# Stepwise mutation of a nanobody against a Verrucomicrobiota protein

The starting design was a 117-residue nanobody that rested against the helices and an N-terminal strand of its target, an unannotated Verrucomicrobiota protein or possibly one domain of it. Binding was never measured; all structures and outcomes here are computed predictions.

Target sequence: MFQVNFSEQSMHELNQLDTRSQMLLVEVVSSLTQDQLDHPNDELGRFQRNGKTYYRVRAGEFRIYFEQDKDGLFAHYILHKNTLSDFIFRFKLPVNEEFMAEQHDSFWKYLETIRHKEDETE

Starting nanobody: EVQLVESGGGLVQPGRSLTLSCAASGFSFEINAPGWYRQAPGKQRELVAAIKDVETYYADSVKGRFTISRDNAKNSIYLQMNSLRPEDTALYYCAAIKRGVTVTMYWGQGTQVTVSS

Co-folded model of the target and the binder:
């Protein structure tokens, strides 16, 4: 099992979920194995951004975006599938192509806008 | 160092009760969303019960028979298991999310519950 840490953004998102969703989500990410990370599939996607390897895993209606470091996994974002669908629709991407959205800089800039807004309310 | 230590497992007959305990050390009352998981041989681990603030969750297979509780003064959680069935036989794990600068999940080593004639 991996030790999993959450960014401030993903921790905020985790805290908004009900108890079942929190436990399921954390259990799914922490139960990943190195073999799974090395052999991506529909449930566990792997992609590159700015020279770094990132992953997305599905946990029910949620998607967790994370990276691996020497001490375990670091979760950056937790998104409801509807958030990703809204982005795909707005940017006219194929509806069933989540990994296509993940390749767009505009998707990541959109996520940074959400984080910036959260910081300002603090 | 955070540690979770389960106790209270054992061999019991069907229809009997057990209480599992989990004591945490290495942190204060910052545990959020602690819970109990179980894993039977050859099966996937499943969330059995969880507690956060005033909200509780139970898996359908145990609802009405199991009760999770938390004693913050003792930094402990409990699982009261009533009307035990052979299918409740599993290794039971305490798990907890510690909140701080980052959120970290911790697991106990587990306590065996065997329900058998």
């Amino acid at each position: 099992m991996f030790q999993v840490n959450f960014s401030e953004q993903s921790m905020h998102e985790l805290n908004q979920l009900d108890t079942r969703s929190q436990m399921l989500l954390v259990e799914v990410v922490s139960s990943l194995t190195q073999d799974q990370l090395d052999h991506p599939n529909d449930e566990l996607g792997r992609f590159q951004r700015n020279g770094k390897t990132y992953y997305r895993v599905r946990a029910g209606e949620f998607r967790i975006y994370f990276e691996q470091d020497k001490d375990g996994l670091f979760a950056h974002y937790i998104l409801h599938k509807n958030t990703l669908s809204d982005f795909i629709f707005r940017f006219k991407l194929p509806v069933n192509e989540e990994f296509m959205a993940e390749q767009h800089d505009s998707f990541w800039k959109y996520l940074e806008t959400i984080r910036h807004k959260e910081d300002e309310t603090e | 160092e955070v540690q979770l230590v389960e106790s209270g497992g054992g061999l019991v007959q069907p229809g009997r009760s057990l209480t599992l305990s989990c004591a945490a050390s290495g942190f204060s009352f910052e545990i959020n969303a602690p819970g109990w998981y179980r894993q039977a041989p050859g099966k996937q681990r499943e969330l059995v019960a969880a507690i956060k603030d005033v909200e509780t969750y139970y898996a359908d297979s145990v609802k009405g028979r199991f009760t999770i509780s938390r004693d913050n003064a003792k930094n402990s959680i409990y699982l009261q298991m009533n009307s035990l069935r052979p299918e409740d036989t599993a290794l039971y794990y305490c798990a907890a999310i510690k909140r701080g600068v980052t959120v970290t999940m911790y697991w106990g080593q587990g306590t065996q519950v065997t329900v058998s004639s």

Residues are numbered sequentially along each chain, not by an antibody scheme, and belong to the nanobody unless marked as the target's. Framework residues Y37, L47 and W107, with I97 and M105 of CDR3, covered a helical patch formed by target M23, V26 and E27, while R45 made a salt bridge to that glutamate. In CDR2, K52 and Y57 lay against target T19 and R20. In CDR3, V103 met target F6, M11 and L14, R99 hydrogen-bonded to target N15 and Q22, and T102 and T104 contacted target N5.

Step 1. N32D placed a negative charge at a CDR1 position with no persistent target contact. Predicted binding was essentially unchanged, and the starting design remained the incumbent, the best design so far. The aspartate found no steady partner either, which probably explains the indifference.

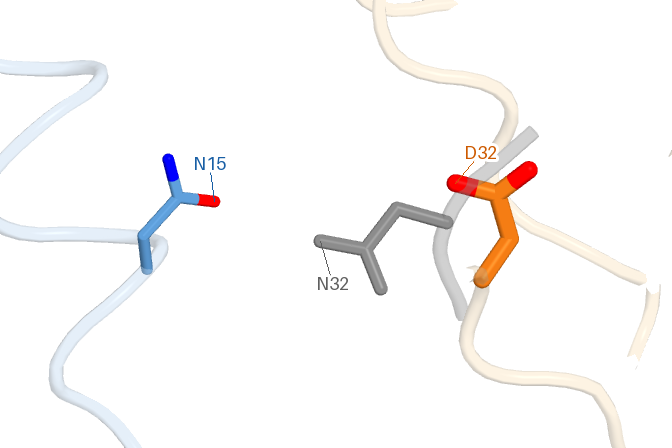
N32D near target N15, with the old side chain in gray, the new one in orange and the target in blue. These views use one predicted model apiece and draw its polar contacts as dashes; the description keeps to bonds found in a majority of the models.

Step 2. Y57R replaced the CDR2 tyrosine that lay against target R20. The variant underperformed badly in silico and was discarded. It could not be placed reliably on the target, but exchanging an aromatic ring for a positive charge beside an arginine plausibly turned packing into repulsion.

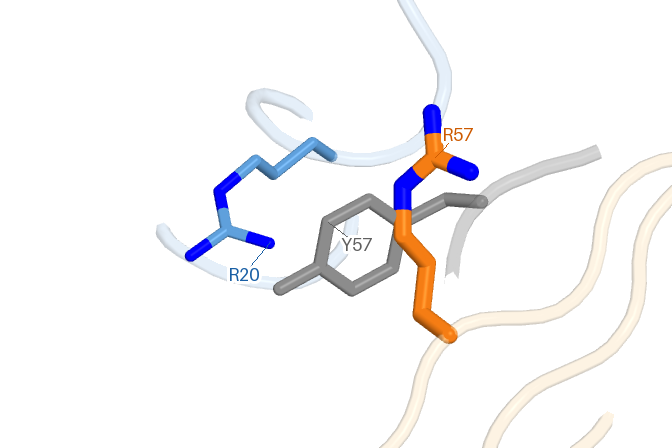
Y57R beside target R20.

Step 3. T102S, T104Y and M105F altered two threonines contacting target N5 and a methionine resting on target V26. The combination performed about as well as the incumbent in silico and was not kept. S102 hydrogen-bonded to target N5, Y104 did so to target Q3, and F105 spread over target M23, V26 and E27. Loss of the R45 salt bridge may have offset these gains.

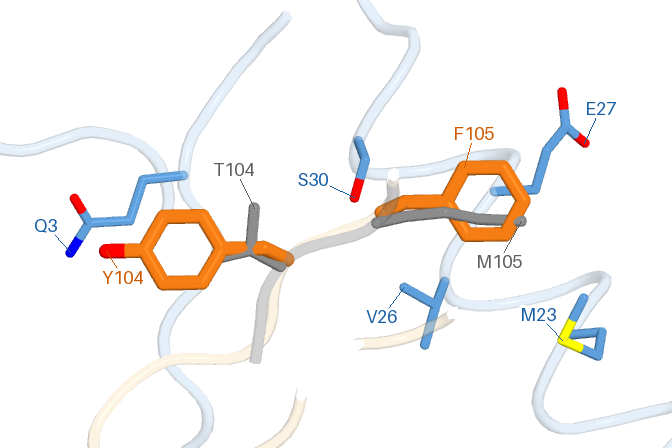
M105F and T104Y with target Q3, M23, V26 and E27, the old binder overlaid on the new pose.

Step 4. A33L enlarged a CDR1 alanine that only grazed target M23. Predicted binding improved, and the variant became the incumbent. L33 packed against target Q22 and M23, suggesting that the longer nonpolar side chain filled space beside the helix. Elsewhere, V103 gained a backbone-to-backbone hydrogen bond with target V4.

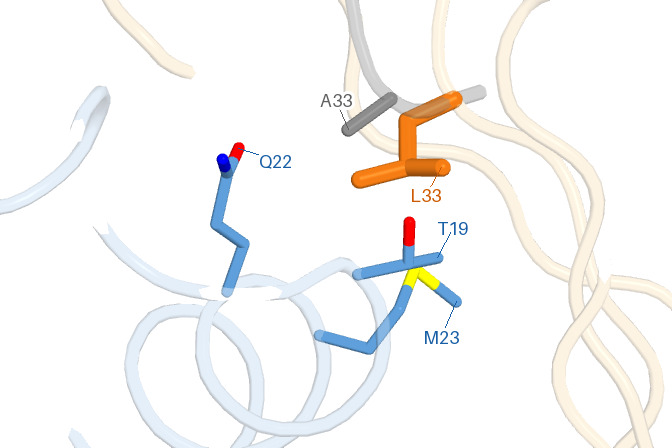
A33L with target T19, Q22 and M23.

Step 5. M105F was made alone, at a methionine now touching target V26 and E27. It left predicted binding about level, so M105 stayed. The ring kept both contacts and added target M1 and M23, but the wider footprint brought no evident benefit.

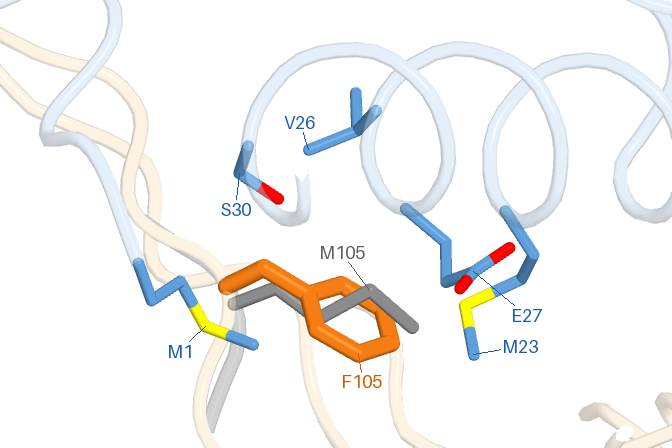
M105F among target M1, M23, V26, E27 and S30.

Step 6. K52N shortened and neutralized a CDR2 lysine in marginal contact with target T19 and Q22. The variant roughly matched the incumbent in silico and was set aside. N52 hydrogen-bonded to target T19, perhaps gaining little because such a bond replaces one to water.

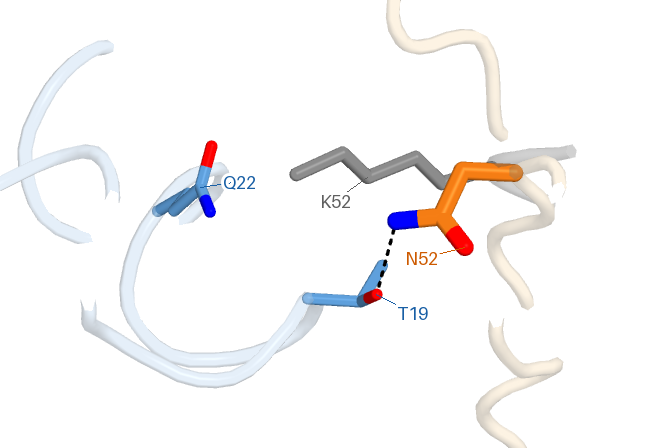
K52N next to target T19 and Q22.

Step 7. P34A, R99F and T102S were introduced together. P34 had skimmed target M23, R99 had hydrogen-bonded to target N15 and Q22, and T102 had leaned on target Q3. This variant outperformed the incumbent in silico, and all three mutations were carried forward with A33L. S102 added a hydrogen bond to target N5, while A34 and F99 made only faint contacts. K52 gained a bond to target Q22, possibly compensating for the departed arginine. The gain could not be assigned to any one mutation.

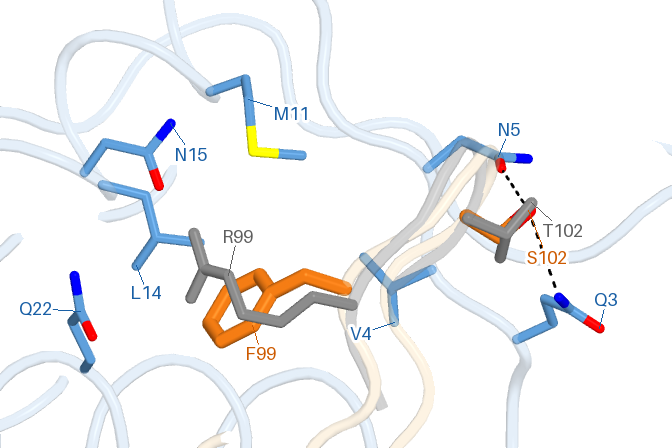
T102S and R99F with target Q3, N5, L14, N15 and Q22.

Step 8. K52N, T56I and I97V changed the lysine bonded to target Q22, a threonine without steady contact, and an isoleucine lying on target M23 and V26. Predicted binding hardly moved, and the incumbent stood. N52 hydrogen-bonded to target T19 and Q22, I56 brushed target T19, and V97 retained only target V26. Y37 and S102 lost hydrogen bonds, and E55 approached the like-charged target D18, so gains and losses may have cancelled.

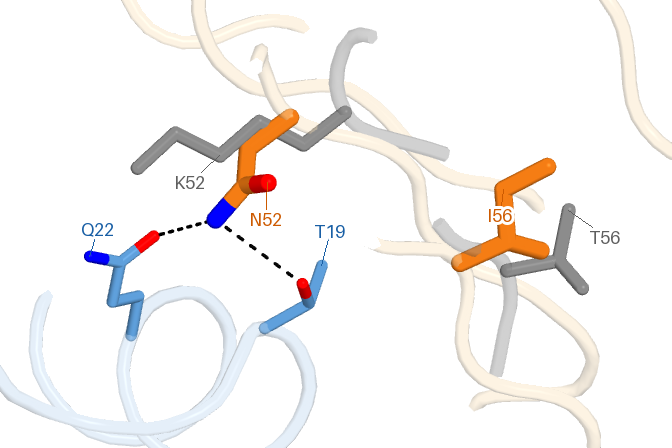
K52N and T56I beside target T19 and Q22.

Step 9. E55N, I97V and M105T shortened three side chains. E55 had hydrogen-bonded to the backbone and side chain of target T19, while I97 and M105 together had covered target M23, V26 and E27. Predicted binding was sharply reduced, and the set was rejected. N55 scarcely reached target T19, V97 touched only target V26, and T105 hydrogen-bonded to target S30. Because I97V had been tolerated in step 8, the lost bonds at 55 or lost packing at 105 seemed likelier causes.

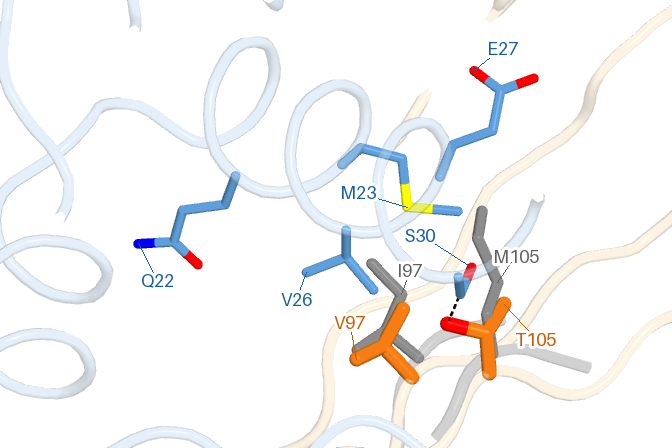
M105T and I97V with target M23, V26, E27 and S30.

Step 10. G35T, E55R and Y57R replaced a glycine just within reach of target M23 and the residues hydrogen-bonded to target T19 and R20. In silico the variant fell far short of the incumbent, which was retained. No dependable pose emerged. Two new arginines near target R20 may have been repelled, consistent with step 2, where Y57R alone caused a large predicted loss.

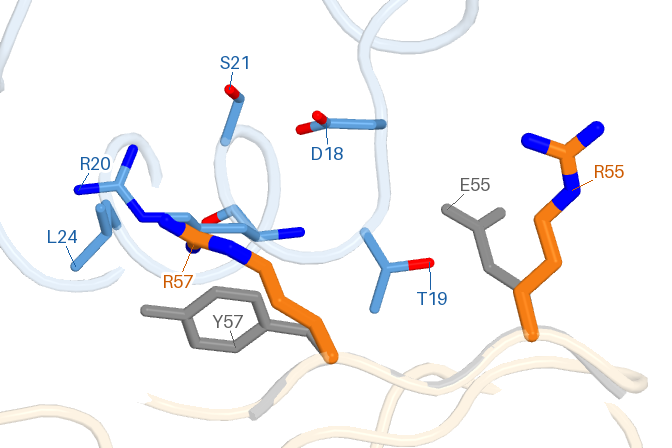
E55R and Y57R near target D18, T19 and R20, the variant overlaid on the earlier design's pose.

Step 11. F99V, S102L and M105R all lay in CDR3. F99 had lightly touched target L14, N15 and Q22, S102 had contacted target Q3 and N5, and M105 had rested on target V26 and E27. A large reduction in predicted binding ruled the set out. The pose was too uncertain to read, though a charge against nonpolar target V26 was one possible cost.

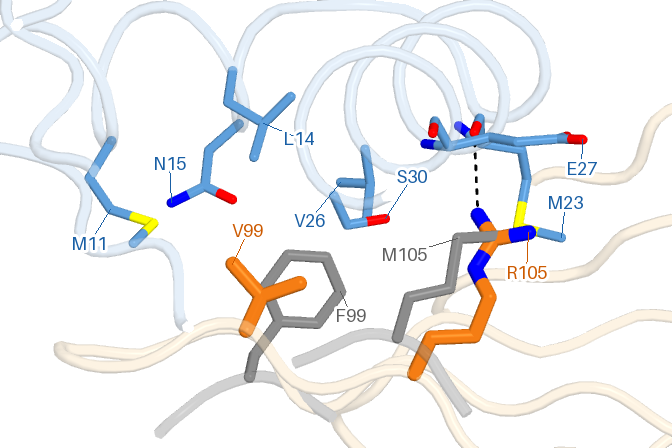
M105R and F99V with target L14, N15, V26 and E27.

Step 12. L33V, G35R and F99M altered the leucine packed against target T19, Q22 and M23, the glycine near target M23, and the loosely engaged phenylalanine. The variant underperformed by a wide margin in silico and was dropped. Its placement was unresolved; arginine may have been too bulky for the glycine's site, and valine may have lacked leucine's reach.

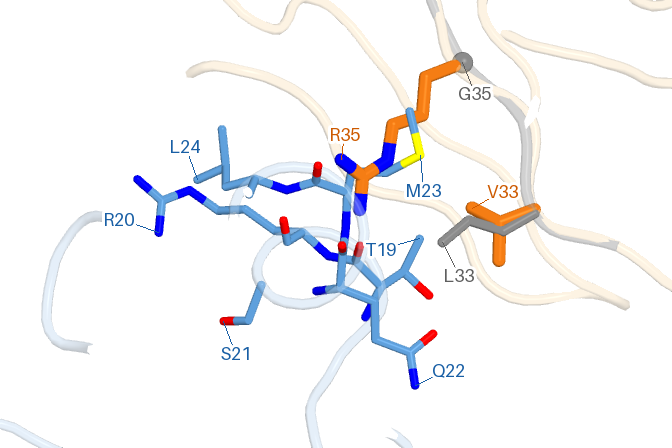
G35R and L33V near target T19, Q22 and M23, the variant superposed on the earlier design's pose.

Step 13. A50Y, F99P and V103T came next. A50 had grazed target T19 and M23, and F99 had brushed target L14, N15 and Q22. V103 had paired with the backbone of target V4 and packed against target F6, M11 and V26. Predicted binding was greatly reduced, leaving the incumbent in place. With no trustworthy pose, crowding by the tyrosine and distortion of CDR3 by the proline remained conjectures.

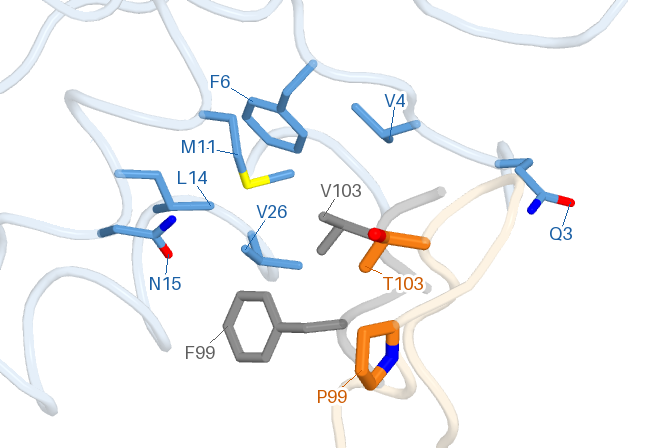
V103T and F99P near target V4, F6, M11 and L14, the variant placed on the earlier design's pose.

Step 14. E55R, V103L and T104E changed residues hydrogen-bonded to target T19, V4 and Q3, respectively. The incumbent outperformed this variant in silico and was kept. R55 made only glancing contact with target T19, E104 had no steady partner, and L103 kept its backbone bond but left target M11. K52 also lost its bond to target Q22, so the thinner hydrogen-bond network probably contributed.

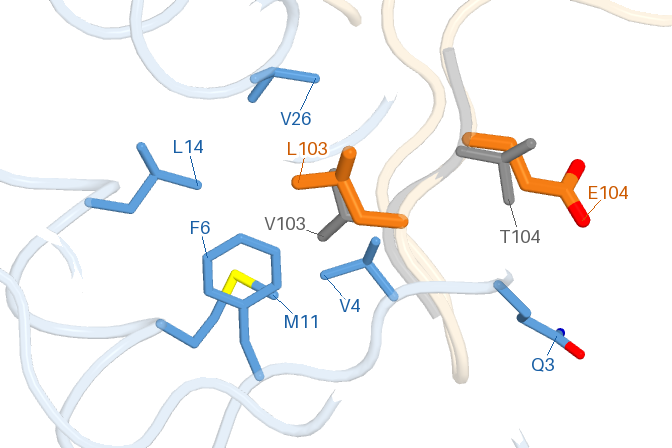
V103L and T104E with target Q3, V4, F6, M11 and V26.

Step 15. K98L, V103T and M105F were combined. K98 had no lasting contact, V103 had paired with target V4 amid target F6, M11 and V26, and M105 had covered target V26 and E27. Predicted binding improved, and all three entered the incumbent. CDR3 shifted along the target strand: the T103 backbone now paired with target F6, and the F105 backbone with target V4. The ring lay against target F6, V26 and S30, I97 moved from target M23 and V26 to target M11, and L98 stayed out of contact. The extended strand pairing may explain the gain, which M105F alone had not delivered in step 5.

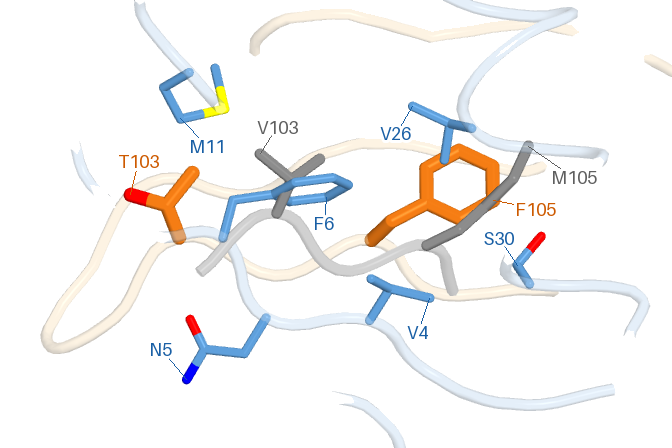
M105F and V103T with target V4, F6, M11, V26 and S30, the old binder overlaid on the new pose.

Step 16. T103V restored valine where threonine had paired with target F6 and touched target M11. The reversion reduced predicted binding, so T103 was retained. V103 paired with target V4 again, I97 returned to target M23 and V26, and the R45 salt bridge disappeared. Threonine therefore mattered in this background, perhaps because the more hydrophobic valine competed with F105 for the site between target F6 and V26.

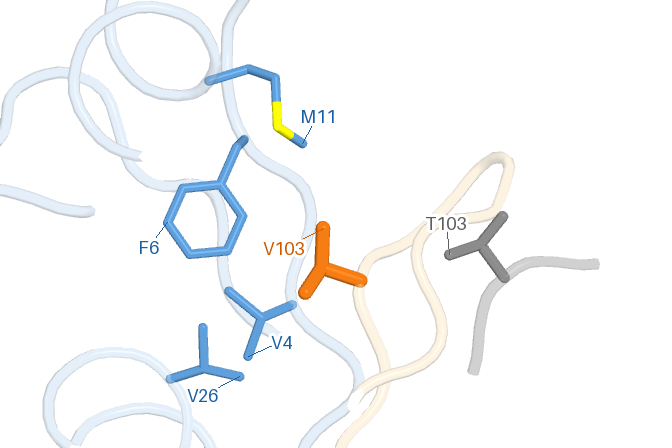
T103V with target V4, F6, M11 and V26, the old binder superposed on the new pose.

Step 17. F105I put a branched aliphatic residue in place of the phenylalanine that paired with target V4 and lay against target F6, V26 and S30. Predicted binding dropped steeply, and the mutation was rejected. I105 touched target V26 and E27, and the backbone bonds from 103 to target F6 and from 105 to target V4 were lost. Hydrophobicity alone apparently could not hold the shifted strand.

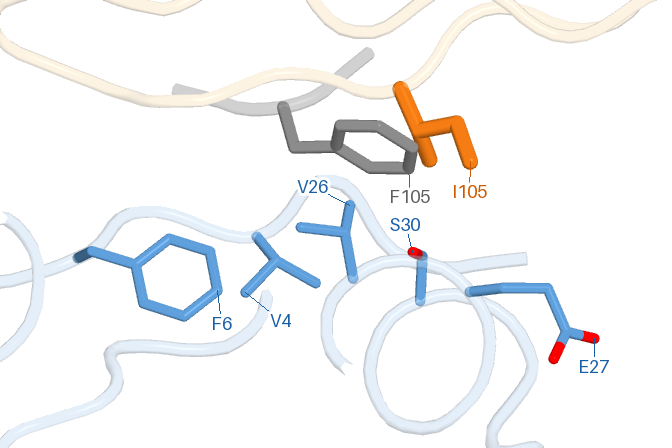
F105I among target V4, F6, V26, E27 and S30.

Step 18. F105N exchanged the same ring, seated on target F6, V26 and S30, for a small amide. The variant underperformed heavily in silico, and F105 remained. N105 formed hydrogen bonds with target Q3 and V4 and touched target V26, but not target F6, and I97 left target M11. The polar bonds seemingly could not replace the aromatic packing.

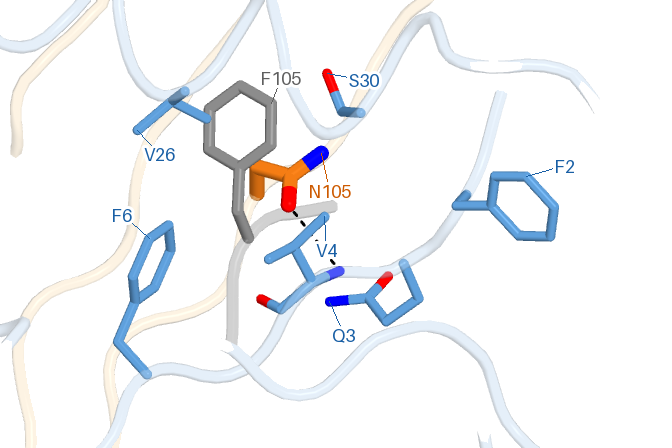
F105N with target Q3, V4, F6, V26 and S30.

The best design overall came from step 15 and carried A33L, P34A, K98L, R99F, T102S, V103T and M105F. It far outperformed the starting design in silico, and its interface was predicted with confidence.

Final nanobody: EVQLVESGGGLVQPGRSLTLSCAASGFSFEINLAGWYRQAPGKQRELVAAIKDVETYYADSVKGRFTISRDNAKNSIYLQMNSLRPEDTALYYCAAILFGVSTTFYWGQGTQVTVSS

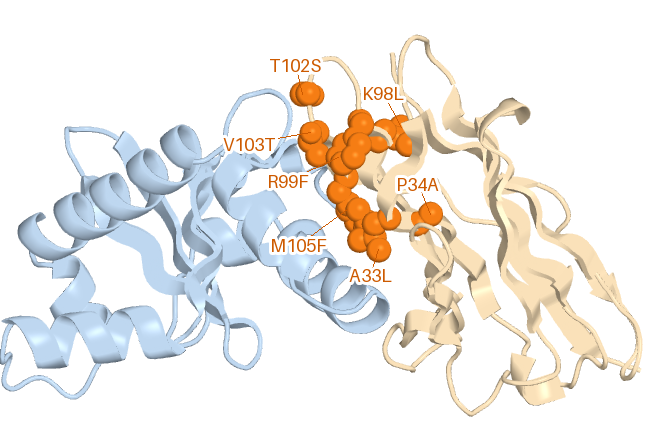
The final complex, with the target in pale blue, the nanobody in pale orange and side chains that differ from the start as orange spheres.

Against this target, the predictions favored a CDR3 that paired its backbone with target V4 and F6. That arrangement was supported by threonine at 103 and an aromatic ring at 105 spanning target F6, V26 and S30, with I97 and F99 against target M11. The separate contributions of A34, L98, F99 and S102 were not established.

On the helix, the predictions favored nonpolar cover for target M23, from leucine rather than alanine at 33 alongside Y37, L47 and A50. Polar partners surrounded this patch: E55 for target T19, Y57 for target R20, and the unmutated R45 and W107 for target E27 and S30. Position 52 accepted lysine or asparagine.

The clearest choices to avoid were arginine at 57 and, in the final background, valine at 103 and isoleucine or asparagine at 105. Replacing E55 or enlarging residues 35 or 50 also accompanied reduced predicted binding, though only in combination with other mutations.